# A nanobody against a CinA C-terminal domain

Our target is a CinA C-terminal domain-containing protein from Bacteroidales. The site we are looking at is built mostly from helices, with a stretch of strand, some loops and the start of the chain at its edges. It mixes charged side chains with hydrophobic ones.

Here is the target: MKKADVQTRIGILLRERSETLSAAESCTGGQISHLVTMVSGSSSYYLGSVTSYAVAVKEKVLGVPAVTVERFGVVSSEVAAAMAEGVRALTGSTYSVSTTGLAEGGDERYPEGTVWIGACGPAGTRTRIYHCDLGRKGNIRRFARVALEFLEEYILENSK

And here is the starting nanobody: EVQLLESGGGEVQPGGSLRLSCAASGFTIDDGEMSWYRQAPGKQREWVSEIYPSGSTEYAESVKGRFTISRDNAKNTLYLQMSSLRAEDTAVYYCAKDDITDLTKSNFHWGQGTLVTVKP

Backbone model:
Amino acid sequence: MKKADVQTRIGILLRERSETLSAAESCTGGQISHLVTMVSGSSSYYLGSVTSYAVAVKEKVLGVPAVTVERFGVVSSEVAAAMAEGVRALTGSTYSVSTTGLAEGGDERYPEGTVWIGACGPAGTRTRIYHCDLGRKGNIRRFARVALEFLEEYILENSK
Amino acid sequence: EVQLLESGGGEVQPGGSLRLSCAASGFTIDDGEMSWYRQAPGKQREWVSEIYPSGSTEYAESVKGRFTISRDNAKNTLYLQMSSLRAEDTAVYYCAKDDITDLTKSNFHWGQGTLVTVKP
């Protein structure tokens, strides 16, 4: 049996539930938004995204506390959670998904190919760490897909 | 067991063409995303192209217009048709199967690779 793309499956779920989605992207650079908008009719459930690539955008647009970034680092579960919460509050969506990570080059804590993913909705905020080693472009693409798979898991566990 | 076997590599002159094949077993070729990657000596592995279950395709900017990814479901085979080849395309080419069955683990599957050499 042929399996639909994750973005297609999410679209079916959200349309059936009359629920909505937003995204806050850092390392994925818009790749989540790209995947979601490839689905015909996604404007009925997808509200939009913030590509919060710079720390200043995370703080000023998404409301990520500066002390959170300073204390935990920009690639952290805490920043991923704050990003997801921020974009959900900003857009009024039912759910949100966020990514912050290292598509190329590591930092003191994490190697290249590490991403923290956030998902936020009525049941609260959850985060997941993921690692892959696919080069910059491959990492970005895989991060976005894994982020959407994690979001689908969140939505399904938040049954209506 | 997932297995991927690339073939079709070789030496070619600049401007030439090659068709790479990737025979898949242990899964159906259109169940998930399939990709081509390449790695030149001393360089990091780089994404080249991807085909989605829907049949939609995407390409790295450096190969767009010159490479075509496709699949033959009856033969359970992925292809990369390469044309207008350049010296910078010299690399070992890998097909890859993305298997996200457990989000806590990386289940990305690779073939052994096939070498493409474009003479300077």
């Amino acid at each position: 049996m042929k399996k639909a793309d994750v973005q297609t499956r999410i679209g079916i779920l959200l349309r059936e539930r009359s629920e909505t989605l937003s995204a806050a992207e850092s390392c994925t650079g818009g790749q989540i938004s790209h995947l979601v908008t490839m689905v015909s009719g996604s404007s009925s459930y997808y509200l939009g995204s913030v590509t919060s690539y710079a720390v200043a955008v995370k703080e000023k647009v998404l409301g990520v506390p500066a002390v959170t970034v300073e204390r935990f680092g920009v690639v952290s579960s805490e920043v991923a959670a704050a990003m997801a919460e921020g974009v959900r509050a900003l857009t009024g969506s039912t759910y949100s998904v966020s990514t912050t990570g290292l598509a190329e080059g590591g930092d003191e804590r994490y190697p290249e190919g590490t991403v923290w993913i956030g998902a936020c909705g009525p049941a609260g905020t959850r985060t997941r760490i993921y690692h892959c080693d696919l080069g910059r472009k491959g990492n970005i693409r895989r991060f976005a897909r894994v982020a959407l798979e994690f979001l689908e898991e969140y939505i399904l566990e938040n049954s209506k | 067991e997932v297995q991927l076997l690339e073939s079709g590599g070789g030496e070619v002159q600049p401007g030439g063409s090659l068709r790479l094949s990737c025979a898949a077993s242990g899964f159906t070729i259109d169940d998930g995303e399939m990709s081509w990657y390449r790695q030149a000596p001393g360089k990091q592995r780089e994404w080249v192209s991807e085909i989605y279950p829907s049949g939609s395709t995407e390409y790295a900017e450096s190969v767009k217009g010159r490479f075509t990814i496709s699949r033959d479901n009856a033969k359970n085979t992925l292809y990369l048709q390469m044309s207008s080849l350049r010296a910078e395309d010299t690399a070992v080419y890998y097909c890859a199967k993305d298997d996200i069955t457990d989000l806590t683990k990386s289940n990305f599957h690779w073939g052994q690779g096939t070498l493409v050499t474009v003479k300077p």

None of these binders has been made or tested, and both structures and binding effects are computed predictions. Residues are numbered sequentially along each chain, not by an antibody scheme. We compare each mutant with the parent sequence, meaning the best design up to that point.

## The CDR3 loop

We begin in the binder's CDR3 with Phe108Ile, predicted to be a neutral change. The phenylalanine lies against the target's Leu134 and Arg142, and isoleucine reaches the same residues, while the binder's Ser106 picks up contact with target Cys132. A branched aliphatic side chain seems able to stand in for the ring. The parent sequence keeps Phe108.

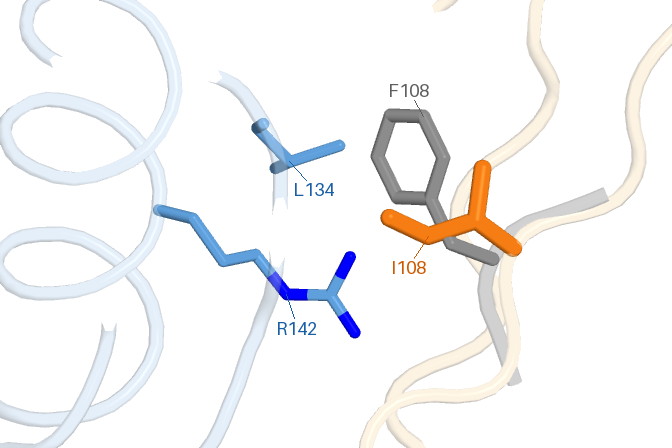
Phe108Ile beside target Leu134 and Arg142, with the old side chain gray, the new one orange and target residues blue. Only one of the repeated predictions is pictured each time, with dashes for its possible hydrogen bonds; the text counts only contacts that most of the models share.

In the same loop, note that Leu103Gly is expected to weaken affinity. Leucine rests on target Arg128, Glu149 and Phe150, whereas glycine only grazes Arg128, Ile129 and Tyr130. The binder gains hydrogen bonds elsewhere, from Asp99 to target Arg142 and from Ser106 to target His131, but apparently these cannot repay the lost packing. Leucine stays.

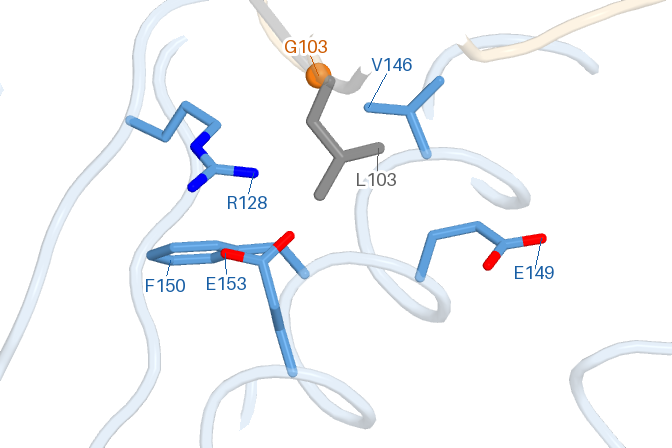
Leu103Gly with target Arg128, Glu149 and Phe150.

## CDR2 and CDR1

In our calculations, Glu50Gln in CDR2 weakens binding severely. The glutamate forms a salt bridge with target Arg141, and with glutamine there is no reliable model of the complex. Glutamine has nearly the same shape but no charge, which suggests that the charge is what matters. We keep Glu50.

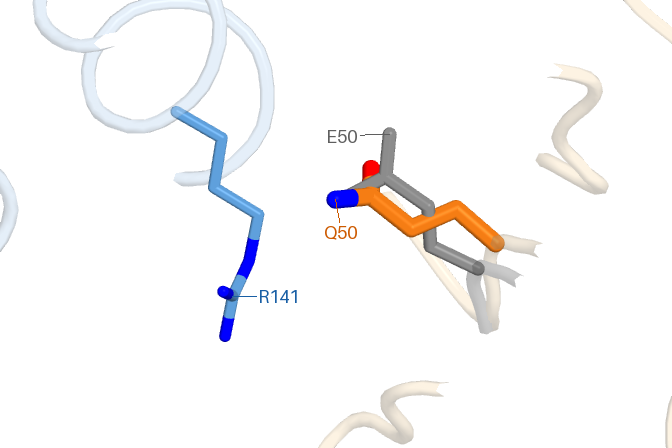
Glu50Gln next to target Arg141.

Introducing Ser56Ile, also in CDR2, increases predicted affinity. Serine has no consistent partner on the target, while isoleucine settles against target Met38. The likely benefit is that a larger, nonpolar side chain shields the methionine from water. Ile56 joins the parent sequence.

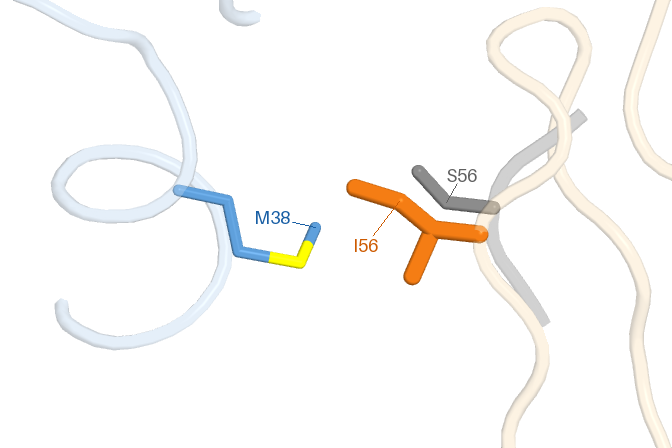
Ser56Ile next to target Met38.

With Glu33Pro installed in CDR1, we expect a better binder. The glutamate both leans on target Arg145 and forms a salt bridge with it, and proline keeps only the packing. Meanwhile, the binder's Glu50 comes to lie against target Arg141, and its Ile100 against target Val146. Perhaps the compact, rigid proline allows a closer fit that is worth more than the salt bridge. We carry Pro33 forward.

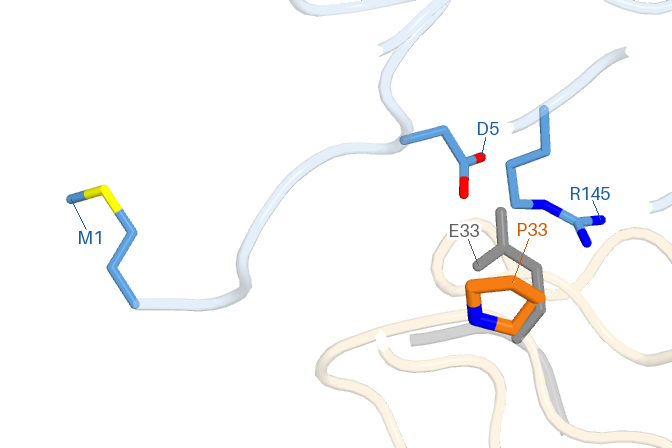
Glu33Pro with target Met1, Asp5 and Arg145.

## Along the target's arginine-bearing helix

Now we examine Phe108Tyr in CDR3, and the prediction is a loss relative to the parent sequence. Tyrosine touches target Leu134 and Arg142 just as phenylalanine does, but the binder's Ile100 loses contact with target Val146. The added hydroxyl may shift the loop, although the contacts at position 108 do not themselves explain the result. Phenylalanine remains.

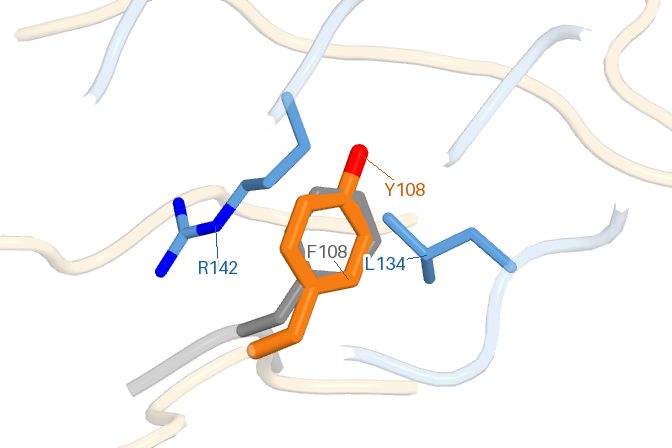
Phe108Tyr beside target Leu134 and Arg142.

Next is Glu58Leu in CDR2, predicted to be a far worse binder. The glutamate sits against target His34, hydrogen-bonds to it and forms a salt bridge with target Arg141. The mutant cannot be placed on the target with confidence, plausibly because leucine offers neither polar interaction. We keep Glu58.

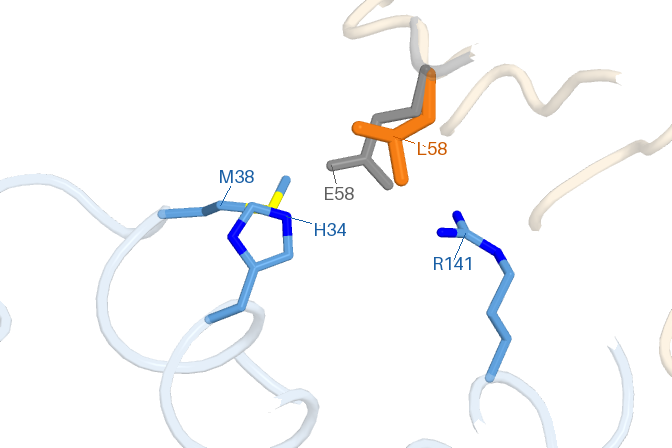
Glu58Leu laid onto the parent's pose, with target His34, Met38 and Arg141.

Back in CDR3, note that Leu103Glu sharply weakens computed affinity. In the current parent, leucine lies against target Glu149 and Phe150. Glutamate instead engages target Arg128 through packing, a salt bridge and a backbone hydrogen bond, but it also comes close to the negative charge of target Glu153. Elsewhere, the binder's Ser106 gains hydrogen bonds, and its Glu50 loses packing against target Arg141. Taken with the glycine mutant, this suggests that new polar contacts are a poor trade for hydrophobic cover here, with repulsion possibly adding to the cost. Leucine stays.

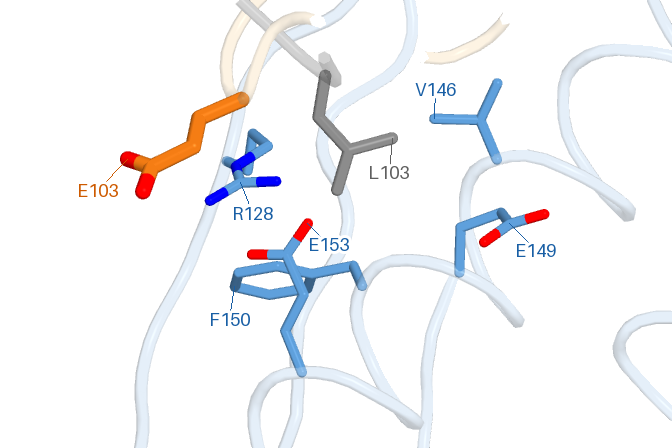
Leu103Glu with target Arg128, Glu149, Phe150 and Glu153.

Our calculations predict that Glu50Trp in CDR2 greatly weakens binding. In this parent, Glu50 pairs its charge with both Arg141 and Arg145 of the target. Tryptophan yields no dependable bound structure. Its bulk may hurt, but since glutamine also fares badly, the missing charge is the simpler explanation. Glu50 is retained.

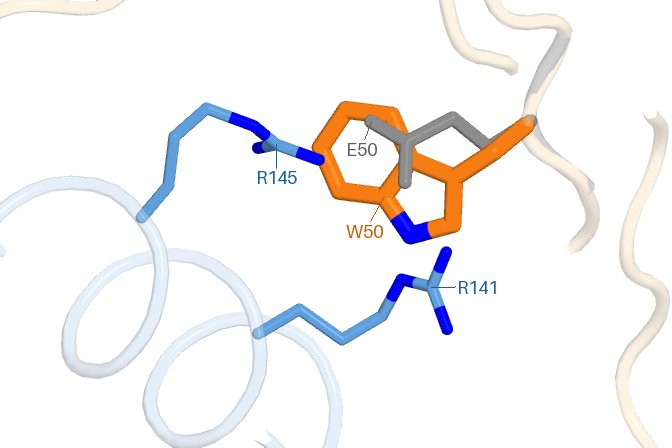
Glu50Trp laid onto the parent's pose, with target Arg141 and Arg145.

Introducing Tyr52Arg nearby in CDR2 causes a large drop in predicted affinity. The tyrosine rests on target Leu35 and Met38 and hydrogen-bonds to target Arg141. We have no trustworthy pose for the mutant, but arginine would remove the ring and bring positive charge toward an already positive helix. The parent sequence is unchanged.

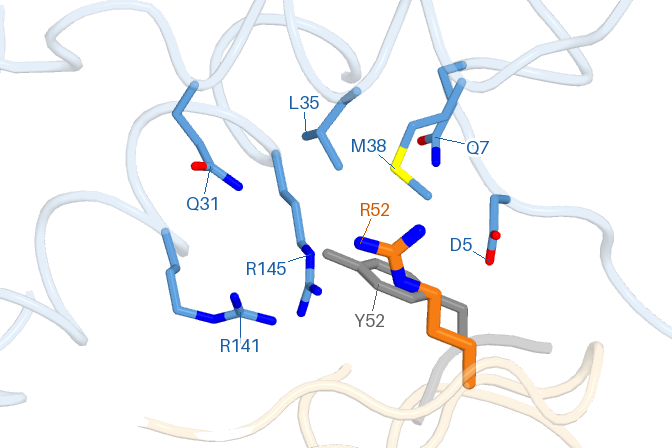
Tyr52Arg with target Leu35, Met38, Arg141 and Arg145.

With Tyr52Phe in place, we expect a roughly equivalent binder. Phenylalanine preserves the packing against target Leu35 and Met38 and gives up the hydrogen bond to Arg141. We can infer that the ring contributes more than the hydroxyl. The parent keeps tyrosine.

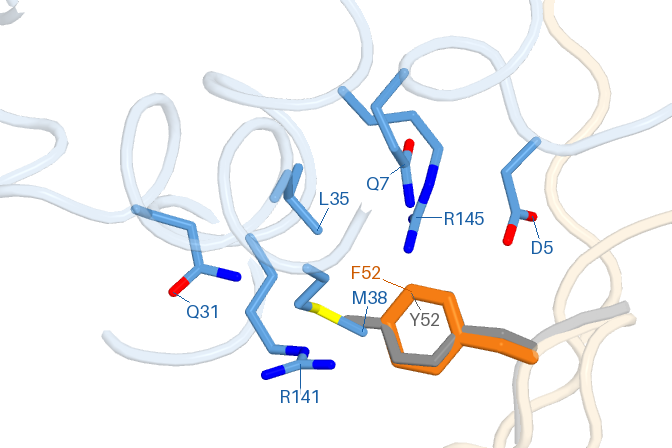
Tyr52Phe with target Leu35, Met38 and Arg141.

When we examine Asp98Trp in CDR3, the computed result is a heavy loss against the parent sequence. The aspartate lies against target Arg142 and forms salt bridges with it and with Arg145. Tryptophan leaves the binding mode uncertain. Lost charge and added bulk are both plausible causes, and this mutant cannot separate them. Asp98 stays.

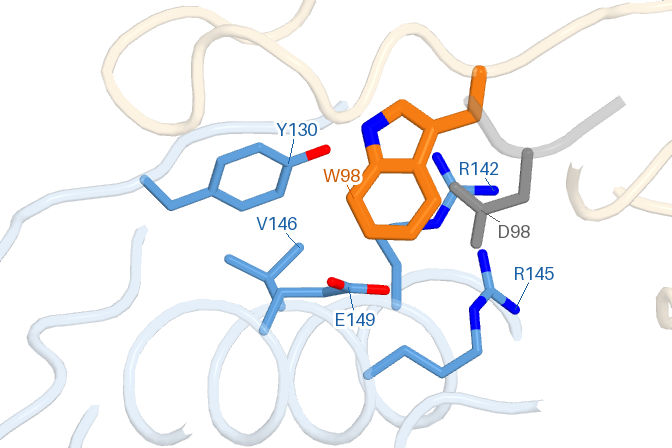
Asp98Trp with target Tyr130, Arg142 and Arg145.

## Around the target's N-terminus

Turning to CDR1, we have Asp30Pro, predicted to make little difference. The aspartate touches target Lys2 and forms a salt bridge with it, while proline merely brushes Lys3. A charge pair near the end of a chain may be too mobile or too exposed to water to contribute much. We stay with Asp30.

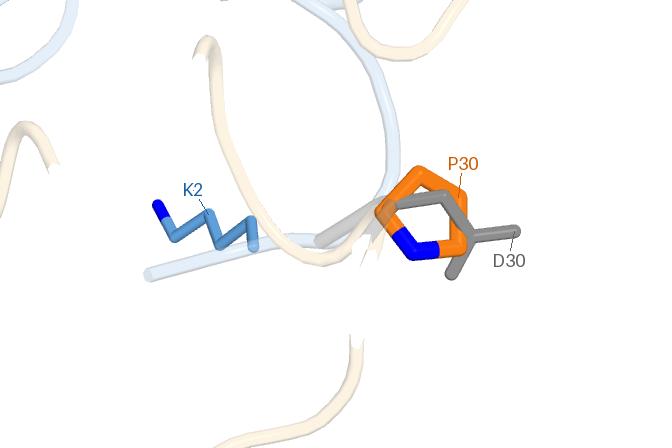
Asp30Pro next to target Lys2.

In CDR2, note that Pro53Ser greatly improves predicted affinity. Proline simply rests against target Asp5. Serine lies against target Ala4 and makes a backbone hydrogen bond to Asp5. The binder's Asp31 also gains contact with target Lys2 and Lys3, including a hydrogen bond to the Lys3 backbone. Replacing proline frees a backbone NH and relaxes the loop, which may let CDR2 and CDR1 engage this segment together. Ser53 enters the parent sequence.

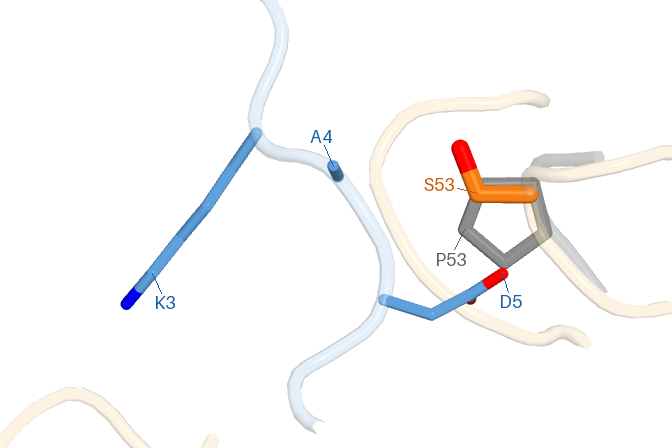
Pro53Ser with target Lys3, Ala4 and Asp5.

Next door, our calculations have Tyr52Asp weakening binding by a wide margin. Here tyrosine contacts target Asp5, Leu35 and Met38 and hydrogen-bonds to Arg141. Aspartate keeps only the contact with Asp5, putting like charges side by side. The binder's Ser53 gains a hydrogen bond to that residue, but its Asp98 loses the salt bridge to target Arg145. Lost ring packing and repulsion probably both contribute. Tyrosine remains.

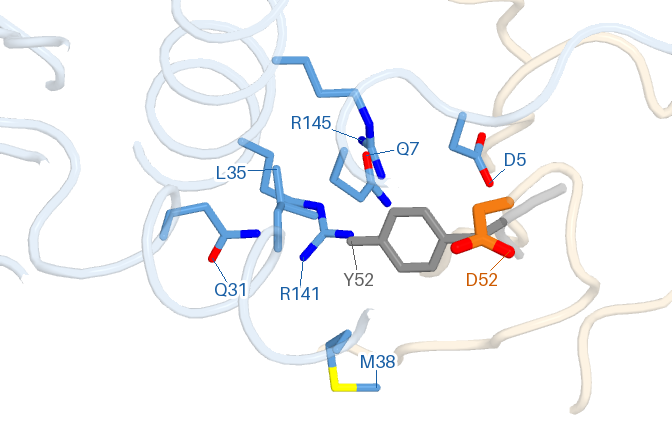
Tyr52Asp with target Asp5, Leu35, Met38 and Arg141.

## The interface as a whole

The best design overall carries Glu33Pro, Pro53Ser and Ser56Ile. It is predicted to bind far better than the starting nanobody, and its interface is modelled with confidence.

Here is its sequence: EVQLLESGGGEVQPGGSLRLSCAASGFTIDDGPMSWYRQAPGKQREWVSEIYSSGITEYAESVKGRFTISRDNAKNTLYLQMSSLRAEDTAVYYCAKDDITDLTKSNFHWGQGTLVTVKP

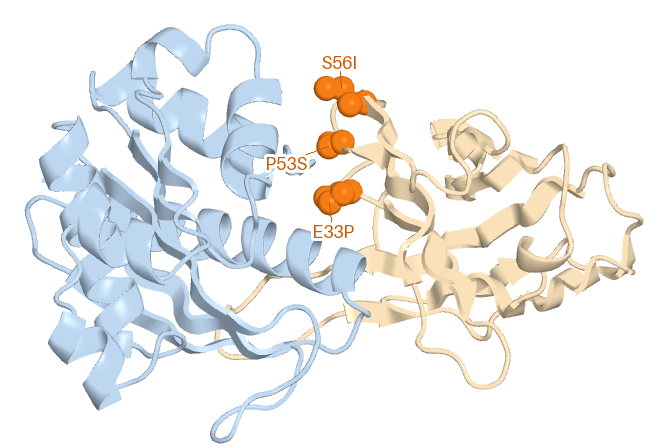
The whole final complex, with the target pale blue, the binder pale orange and the side chains that differ from the start as orange spheres.

So what does this target want from a binder? The predictions favor acidic side chains at binder positions 50, 58 and 98, facing the target's Arg141, Arg142 and Arg145. Not every salt bridge counts equally, though, since those at binder positions 30 and 33 appear dispensable.

Around that charged center, they favor hydrophobic packing: an aromatic ring at binder position 52 against target Leu35 and Met38, isoleucine at 56 against Met38, leucine at 103 against Glu149 and Phe150, and phenylalanine or isoleucine at 108 against Leu134. Backbone character seems to matter too, with proline preferred at 33 and serine at 53, where the binder hydrogen-bonds to the target's N-terminal segment.

The same predictions advise against replacing the central acids with neutral residues, putting a charge of either sign at 52, placing glycine or an acid at 103, or adding a hydroxyl to the ring at 108.